# Reading a nanobody interface on a DUF2493 protein

The surface our nanobody covered belonged to a DUF2493 domain-containing protein from Hyphomicrobiales. It was mostly loops and helices, with arginines and a few acidic residues set among nonpolar patches. The structures and binding changes we will discuss were all computed, and none was measured.

The target: MDIGHGNGVERVAVVGSRERLDRHAVEAAIAALPAGTIVVSGGCRGVDSWAADAARARGLPVTELLPDLGGVRSRGEASRRYHERNQQVVDAADRVIAFVAPSRKGGTEDTIRRAQRAGKPVQIA

The starting nanobody, numbered sequentially rather than by an antibody scheme: QLQLVESGGGLVQAGGSMRLSCAASRNTEYDYFGWHRQAPGKQRELVAKILGRRTDYADSVKGRFTISRDNTKNTVYLQMNSLKVEDTAVYYCAAIDIFDHDVYWGQGTQVTVSS

Computed backbone of the complex, before any changes:
């Protein structure tokens, strides 16, 4: 049983570019996590959903943190809501596994920058 | 660029059912869809939303309306059952581009519920 601190439960955020199509790589990363790891997901399609699905199939707990987009009317407002969610994902995690695309653009890169700023380890996949 | 085309609206008797469709031109650029409606003289209001696999509804339509997505057709649906006269409105779909966060609206489709 791993819970909390240095010999406890670890919280791992799994994030990734929508350009990633290799579902099996995400599944393999989840399969490699220690038992009892809490998987943190941003709730979007692609990597986020594949990670959550794989974690649930292993019986790992999943925390999904979705952006609040229901009242959004502008690009600026949408961006703020996505970035707020990215910060929440970083705040909820001890480390991040990031499935990047060659473009190195988009929300995954924002999450990586936030994790680095917070001093949290990032594994680039 | 994302374009949204609504269809399926029209005239229906109270108590009836109707399905609206919203087809998007690109199937990998968005993760969020919302259905909104605007009755004459009223503000546009969110009716139903889908993000990933999470759905949510306005209280006024819960249990009667269902939002769903067919990713193979890049289409979002609004199944409307047990329709009431107060559901009469122009229905709009909205989507948010996951990369640049631009917000896109369809042109709207009229739903008229007669008593």
């Amino acid at each position: 049983m791993d819970i909390g601190h240095g010999n406890g439960v670890e919280r791992v955020a799994v994030v990734g570019s929508r350009e990633r199509l290799d579902r099996h790589a995400v599944e393999a990363a989840i399969a490699a996590l220690p038992a009892g790891t809490i998987v943190v997901s941003g709730g979007c399609r692609g990597v986020d959903s594949w990670a959550a699905d794989a974690a649930r199939a292993r019986g790992l707990p999943v925390t999904e943190l979705l952006p609040d987009l229901g009242g959004v009317r502008s690009r600026g407002e949408a961006s703020r809501r996505y970035h707020e969610r990215n910060q929440q994902v970083v705040d909820a995690a001890d480390r991040v596994i990031a499935f990047v695309a060659p473009s190195r653009k988009g929300g995954t890169e924002d999450t990586i920058r936030r994790a680095q700023r917070a001093g949290k380890p990032v594994q680039i996949a | 660029q994302l374009q949204l085309v609504e269809s399926g609206g029209g005239l229906v008797q109270a108590g009836g059912s109707m399905r609206l469709s919203c087809a998007a031109s690109r199937n990998t650029e968005y993760d969020y869809f919302g259905w909104h409606r605007q009755a004459p003289g009223k503000q546009r209001e969110l009716v139903a939303k889908i993000l990933g696999r999470r759905t949510d509804y306005a209280d006024s339509v819960k249990g009667r309306f269902t939002i769903s997505r067919d990713n193979t057709k890049n289409t979002v649906y609004l199944q409307m059952n047990s329709l009431k006269v107060e559901d009469t409105a122009v229905y709009y779909c909205a989507a948010i581009d996951i990369f640049d966060h631009d917000v896109y609206w369809g042109q709207g489709t009229q739903v008229t519920v007669s008593s």

At the outset, the binder's CDR1 offered acids to target R18 and R45. CDR2 lay against target L66 and P67, while CDR3 reached the helix carrying target A78, S79 and Y82. Each variant was compared with the reference, meaning the best design up to that point.

## T28E and H101F

With T28E and H101F, the variant was predicted to underperform the reference. Binder position 28 had no steady contact either way. Phenylalanine at 101 kept the helix packing and added target R75, but lost histidine's hydrogen bond to target S79. That loss may have mattered, though it was not isolated.

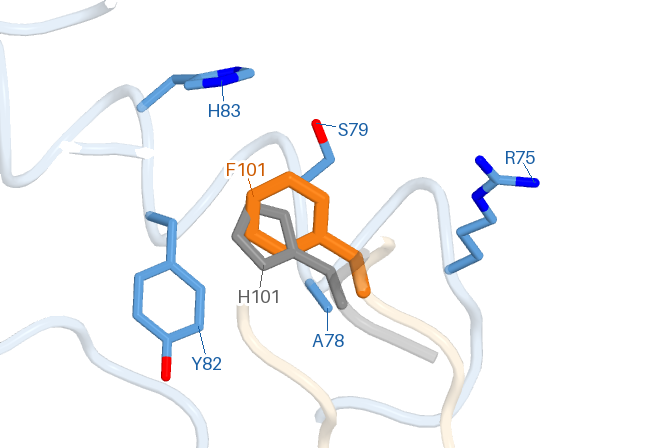
H101F beside target R75, A78, S79 and Y82, with the old side chain gray, the new one orange and target residues blue. These views use one predicted model apiece and draw its polar contacts as dashes; the text counts only contacts that most of the models share.

## Y30L, Y32S, F99E and H101G

Introducing Y30L, Y32S, F99E and H101G brought a large decline in predicted binding. The replaced residues had met target R45, L69, R18 and the helix, respectively. Stripping away so many rings plausibly cost packing, but no reliable pose emerged to show it.

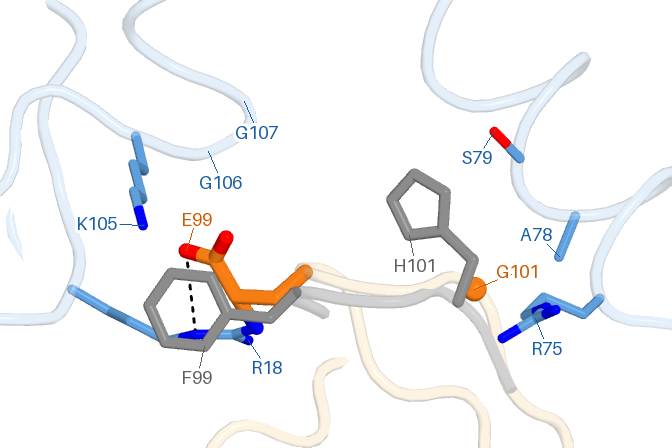
H101G and F99E with target R18, R75, A78 and S79.

## E29D and I98Y

When E29D and I98Y were modeled, the complex was stabilized, and this variant became the reference. The binder's D29 formed salt bridges with both target R18 and R45, where glutamate had reached only R18. Its Y98 still lay against R18 but gave up target C44 and Y82, while binder D31 gained a hydrogen bond to Y82. Better charge pairing may have helped, though the substitutions shared the credit.

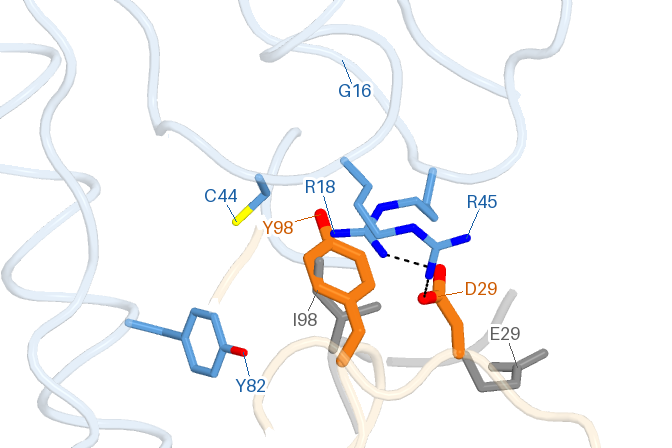
I98Y and E29D with target R18, C44, R45 and Y82.

## Y32K, D100E, H101Y and D102T

The set Y32K, D100E, H101Y and D102T fell far below the reference in predicted binding, and could not be placed with confidence. Binder Y32 had rested on target L69 and G70, and binder D102 had paired with target R75. Adding a lysine while removing an acid may have suited this arginine-rich surface poorly.

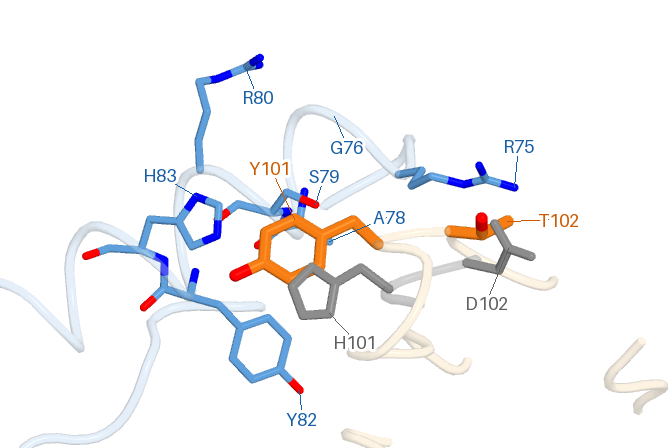
H101Y and D102T, laid onto the earlier design's pose, near target R75, S79 and Y82.

## D29E, K49T, L51F and I96M

Making D29E, K49T, L51F and I96M gave a steep drop in computed binding and an uncertain pose. Threonine could not reproduce binder K49's salt bridge to target D68. The larger residues at 51 and 96 may also have fitted poorly around target L69, which both originals had touched.

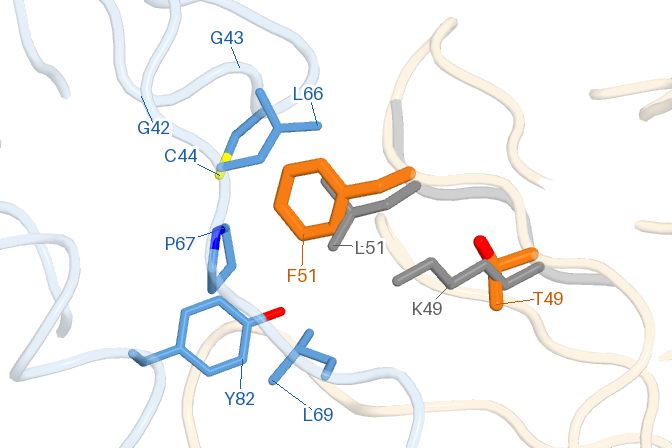
L51F and K49T with target L66, P67 and L69.

## Y32T and V103I

With Y32T and V103I, the modeled complex was greatly destabilized, leaving no dependable pose. Threonine lacked the ring that had covered target L69 and G70, and isoleucine added bulk where valine had met target R73 and S74. Either could have been responsible.

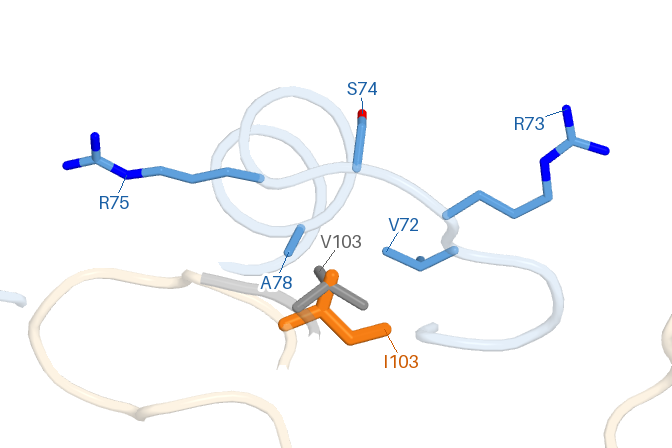
V103I with target V72, R73 and S74.

## D31M and R54M

The pair D31M and R54M was predicted to underperform the reference by a wide margin. Binder D31 had made a salt bridge to target R18 and a hydrogen bond to target Y82, whereas methionine found no steady partner. Binder M54 kept target L66 and added E64, apparently too little compensation.

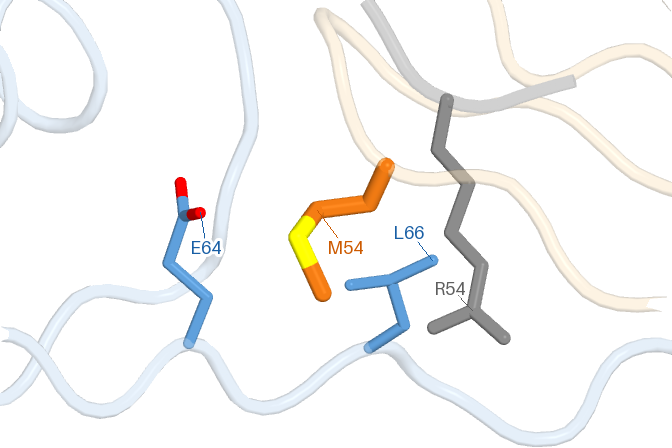
R54M with target E64 and L66.

## D31Y, Y32L, Y98F and H101F

Introducing D31Y, Y32L, Y98F and H101F sharply weakened predicted binding. Gone were the acid that had paired with target R18 and the histidine that had bonded to target S79. Those polar losses offered a possible explanation, but the new contacts could not be established.

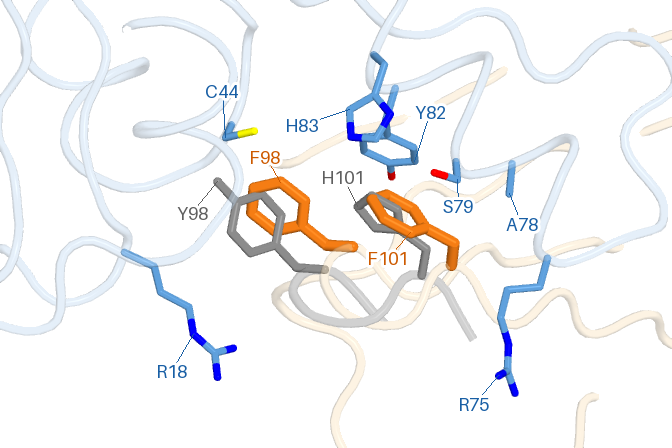
H101F and Y98F with target R18, C44, S79 and Y82.

## D29E, R54H, D100S and H101F

When D29E, R54H, D100S and H101F were modeled, the complex was stabilized, and all were carried forward. Binder R54 had touched only target L66; histidine also reached G43 and hydrogen-bonded to E64. Binder S100 gained a backbone hydrogen bond to target R75, while binder E29 paired with target R45 alone.

Notice that H101F again cost the bond to target S79. The gains elsewhere may have outweighed that loss.

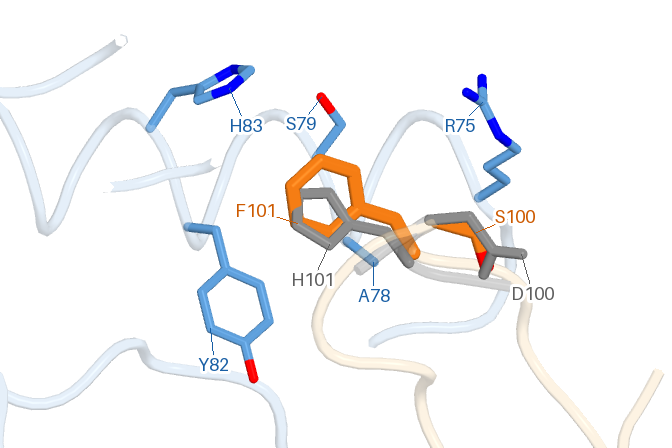
H101F and D100S with target R75, A78, S79 and Y82.

## E29A, Y32W, R53Q and Y98K

Together, E29A, Y32W, R53Q and Y98K trailed the new reference in predicted binding. Alanine lost the salt bridge to target R45, and glutamine reduced the one with target D53 to a hydrogen bond. Binder W32 added packing on target G70, and binder K98 on target C44 and Y82, seemingly without making up the difference.

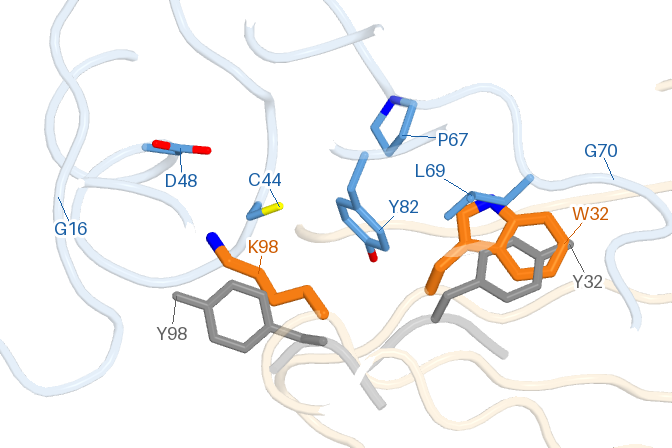
Y98K and Y32W with target C44, L69, G70 and Y82.

## R53N and F101K

Putting in R53N and F101K lowered computed binding. The short, neutral asparagine lost the salt bridge to target D53 and only grazed S49. Lysine kept target Y82 but let go of A78 and S79, suggesting that a flexible chain covered this helix less well than a ring.

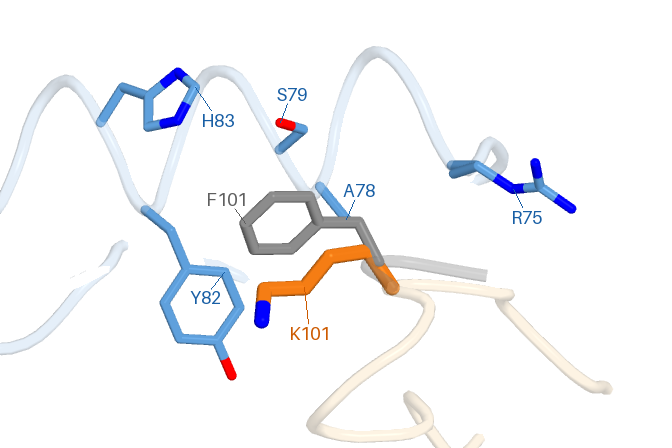
F101K with target A78, S79 and Y82.

## G52S and S100G

Modeling G52S and S100G destabilized the complex. Serine at binder position 52 gained contact with target C44, but glycine at 100 lost the backbone bond to target R75, perhaps by loosening the loop. Binder E29 also lost its salt bridge to target R45.

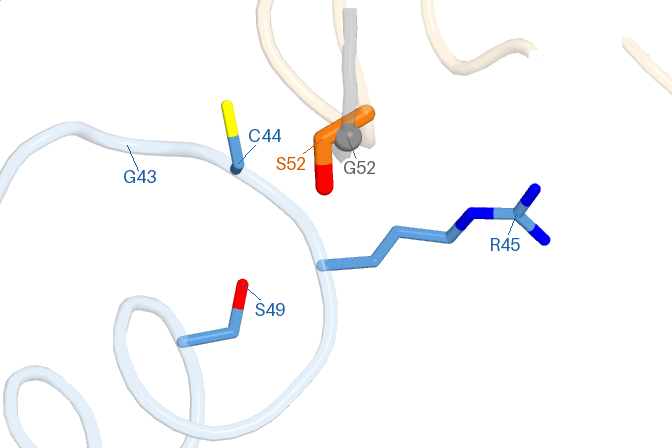
G52S with target G43, C44, R45 and S49.

## E29D and F101G

The variant carrying E29D and F101G stood far behind the reference in predicted binding. Aspartate lost the pairing with target R45, and glycine left almost nothing of the packing on target A78, S79 and Y82. Since binder D29 had appeared in an earlier improvement, the missing ring seemed the likelier cause.

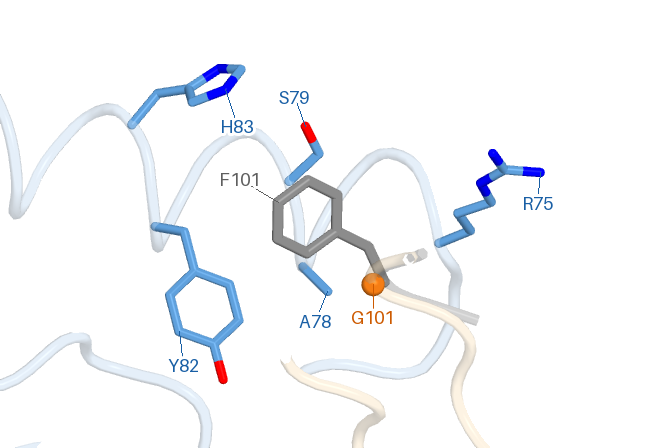
F101G with target R75, A78, S79 and Y82.

## Y30F, Y32S, F33V and D97R

Introducing Y30F, Y32S, F33V and D97R produced a decline in predicted binding. Binder position 30 exchanged packing on target R18, R45 and G46 for a backbone hydrogen bond to R45, and binder S32 scarcely reached target L69. Positions 33 and 97 had no steady target contact, so the contacts could not explain any part they played.

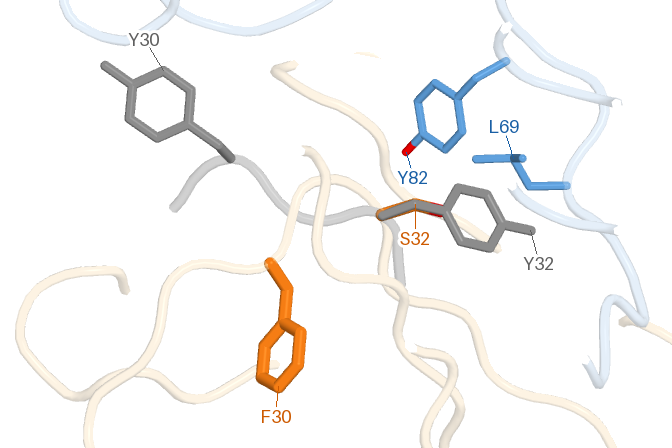
Y30F and Y32S near target L69 and Y82, with the old binder laid onto the new pose.

## R53Q and H54T

When R53Q and H54T were modeled, the complex was strongly destabilized, and its arrangement became uncertain. These neighbors had engaged the target's acids, arginine pairing with D53 and histidine bonding to E64. Glutamine lacked the charge and threonine the reach, which may have unseated CDR2.

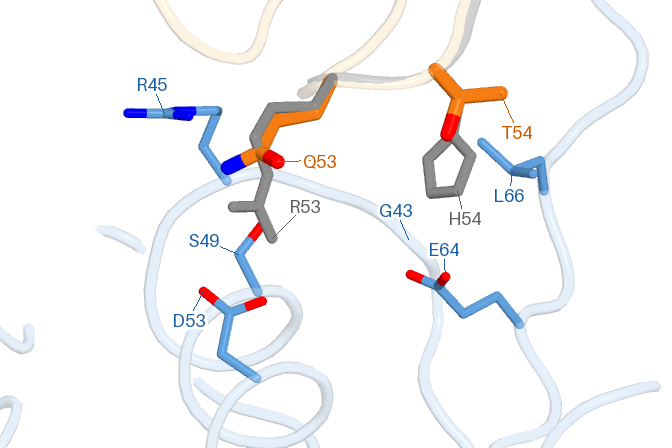
H54T and R53Q, laid onto the earlier design's pose, near target D53, E64 and L66.

## E29D, Y30L, F99E and S100D

The set E29D, Y30L, F99E and S100D roughly matched the reference in predicted binding and was not kept. Binder positions 29 and 30 loosened their hold around target R45, and 99 left target K105 and G106. Binder D100 preserved the backbone bond to target R75, however, and binder D31 gained contacts with target C44 and R45, possibly balancing the losses.

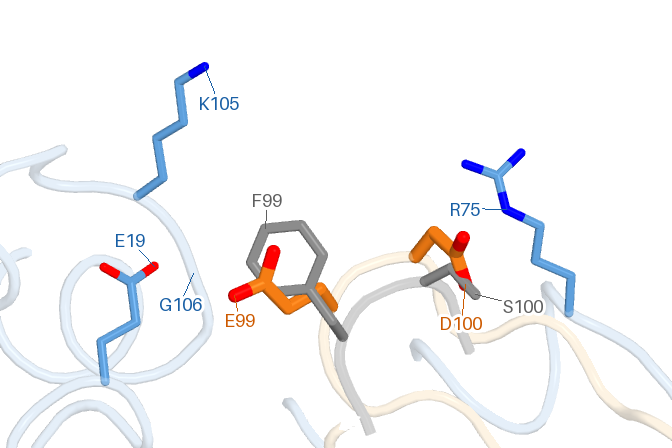
F99E and S100D with target R75, K105 and G106.

## G52Q, R53F, I96F and S100E

Bringing in G52Q, R53F, I96F and S100E caused a large fall in computed binding, with no trustworthy pose. Binder F53 could not form a salt bridge with target D53. Extra bulk may also have crowded position 52, or the spot where binder I96 had nestled among target L69, V72 and A78.

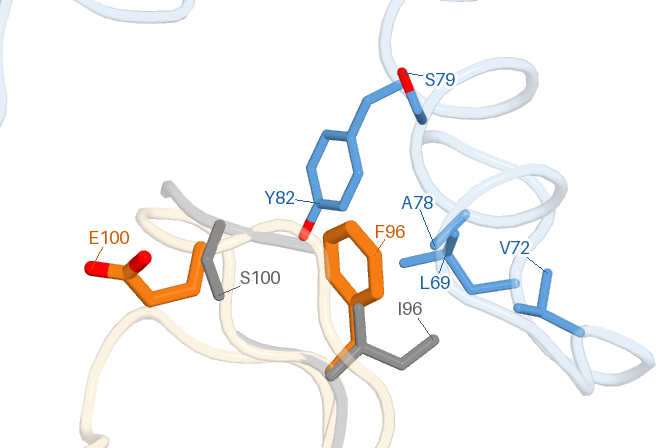
I96F and S100E, laid onto the earlier design's pose, near target L69, V72 and A78.

## F99D and F101H

With F99D and F101H, the modeled complex was stabilized, and this variant became the reference. Aspartate traded packing on target K105 and G106 for a salt bridge with target R18. Histidine preserved the helix packing and restored the hydrogen bond to target S79. Each added a polar interaction, so either or both could have helped.

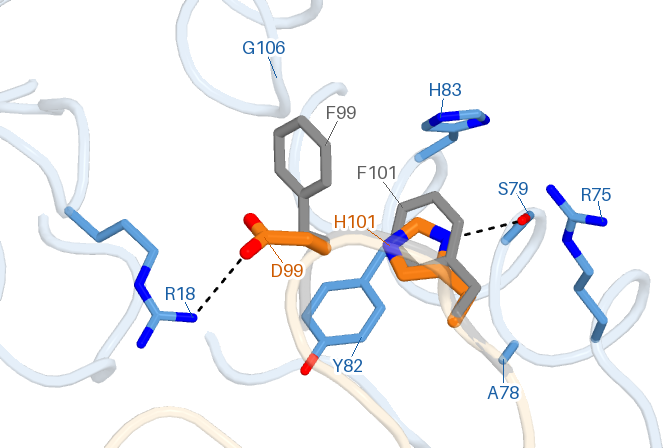
F101H and F99D with target R18, A78, S79 and Y82.

## Y30F and H101G

The pair Y30F and H101G was predicted to fall far short of the reference. Binder F30 again exchanged its packing for a backbone bond to target R45. Glycine lost both the helix packing and the bond to target S79, reinforcing the inference that position 101 needed a ring.

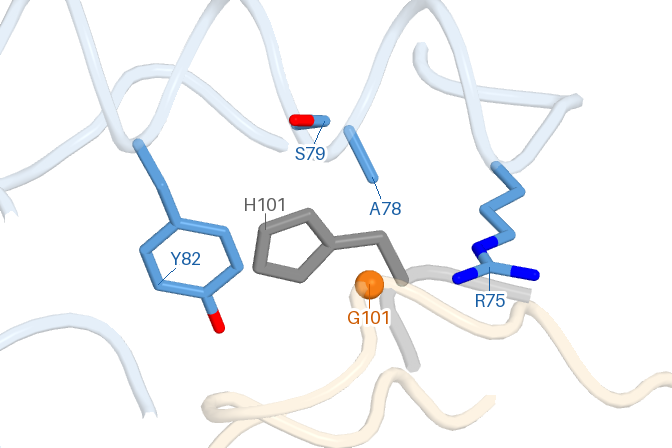
H101G with target R75, A78, S79 and Y82.

## I98Y, R54H, D100S and F99D together

The best design overall came from the F99D and F101H variant. It differed from the start by R54H, I98Y, F99D and D100S, since positions 29 and 101 had returned to their original residues. Its predicted binding was far better than the start's, and its interface was modeled with confidence.

Its sequence: QLQLVESGGGLVQAGGSMRLSCAASRNTEYDYFGWHRQAPGKQRELVAKILGRHTDYADSVKGRFTISRDNTKNTVYLQMNSLKVEDTAVYYCAAIDYDSHDVYWGQGTQVTVSS

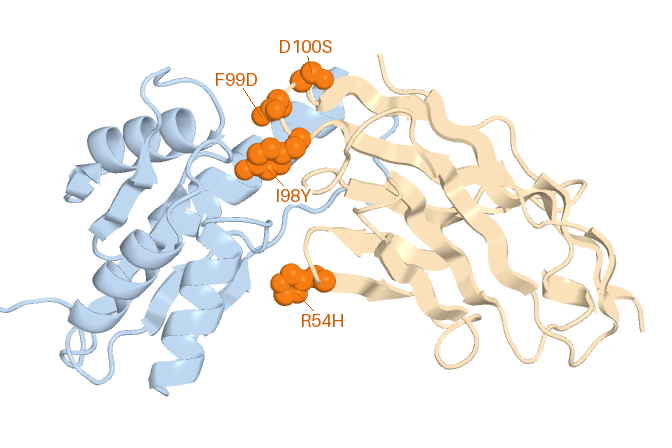
The whole final complex, with the target pale blue, the binder pale orange and side chains that differ from the start as orange spheres.

## What this target wanted from a binder

The predictions favored acids placed within reach of the target's arginines: binder E29 at R45, D99 at R18 and D102 at R75. Charge alone was not enough, since glutamate at 99 found no partner. In CDR2, they favored binder R53 facing target D53, and a histidine at 54 that could both pack and bond to target E64.

On the target's helix, they favored a ring at binder position 101, with histidine also bonding to target S79. Binder S100 held target R75 through a backbone bond. Tyrosines at binder positions 30, 32 and 98 supplied broad packing, while the aliphatic L51 and I96 covered the nonpolar stretch from target L66 to V72.

The predictions disfavored glycine at binder position 101, larger residues at 96, and replacing binder D31, Y32 or R53. Every variant with one of those changes fared worse, but each carried other substitutions too, so these remained patterns across the series rather than isolated effects.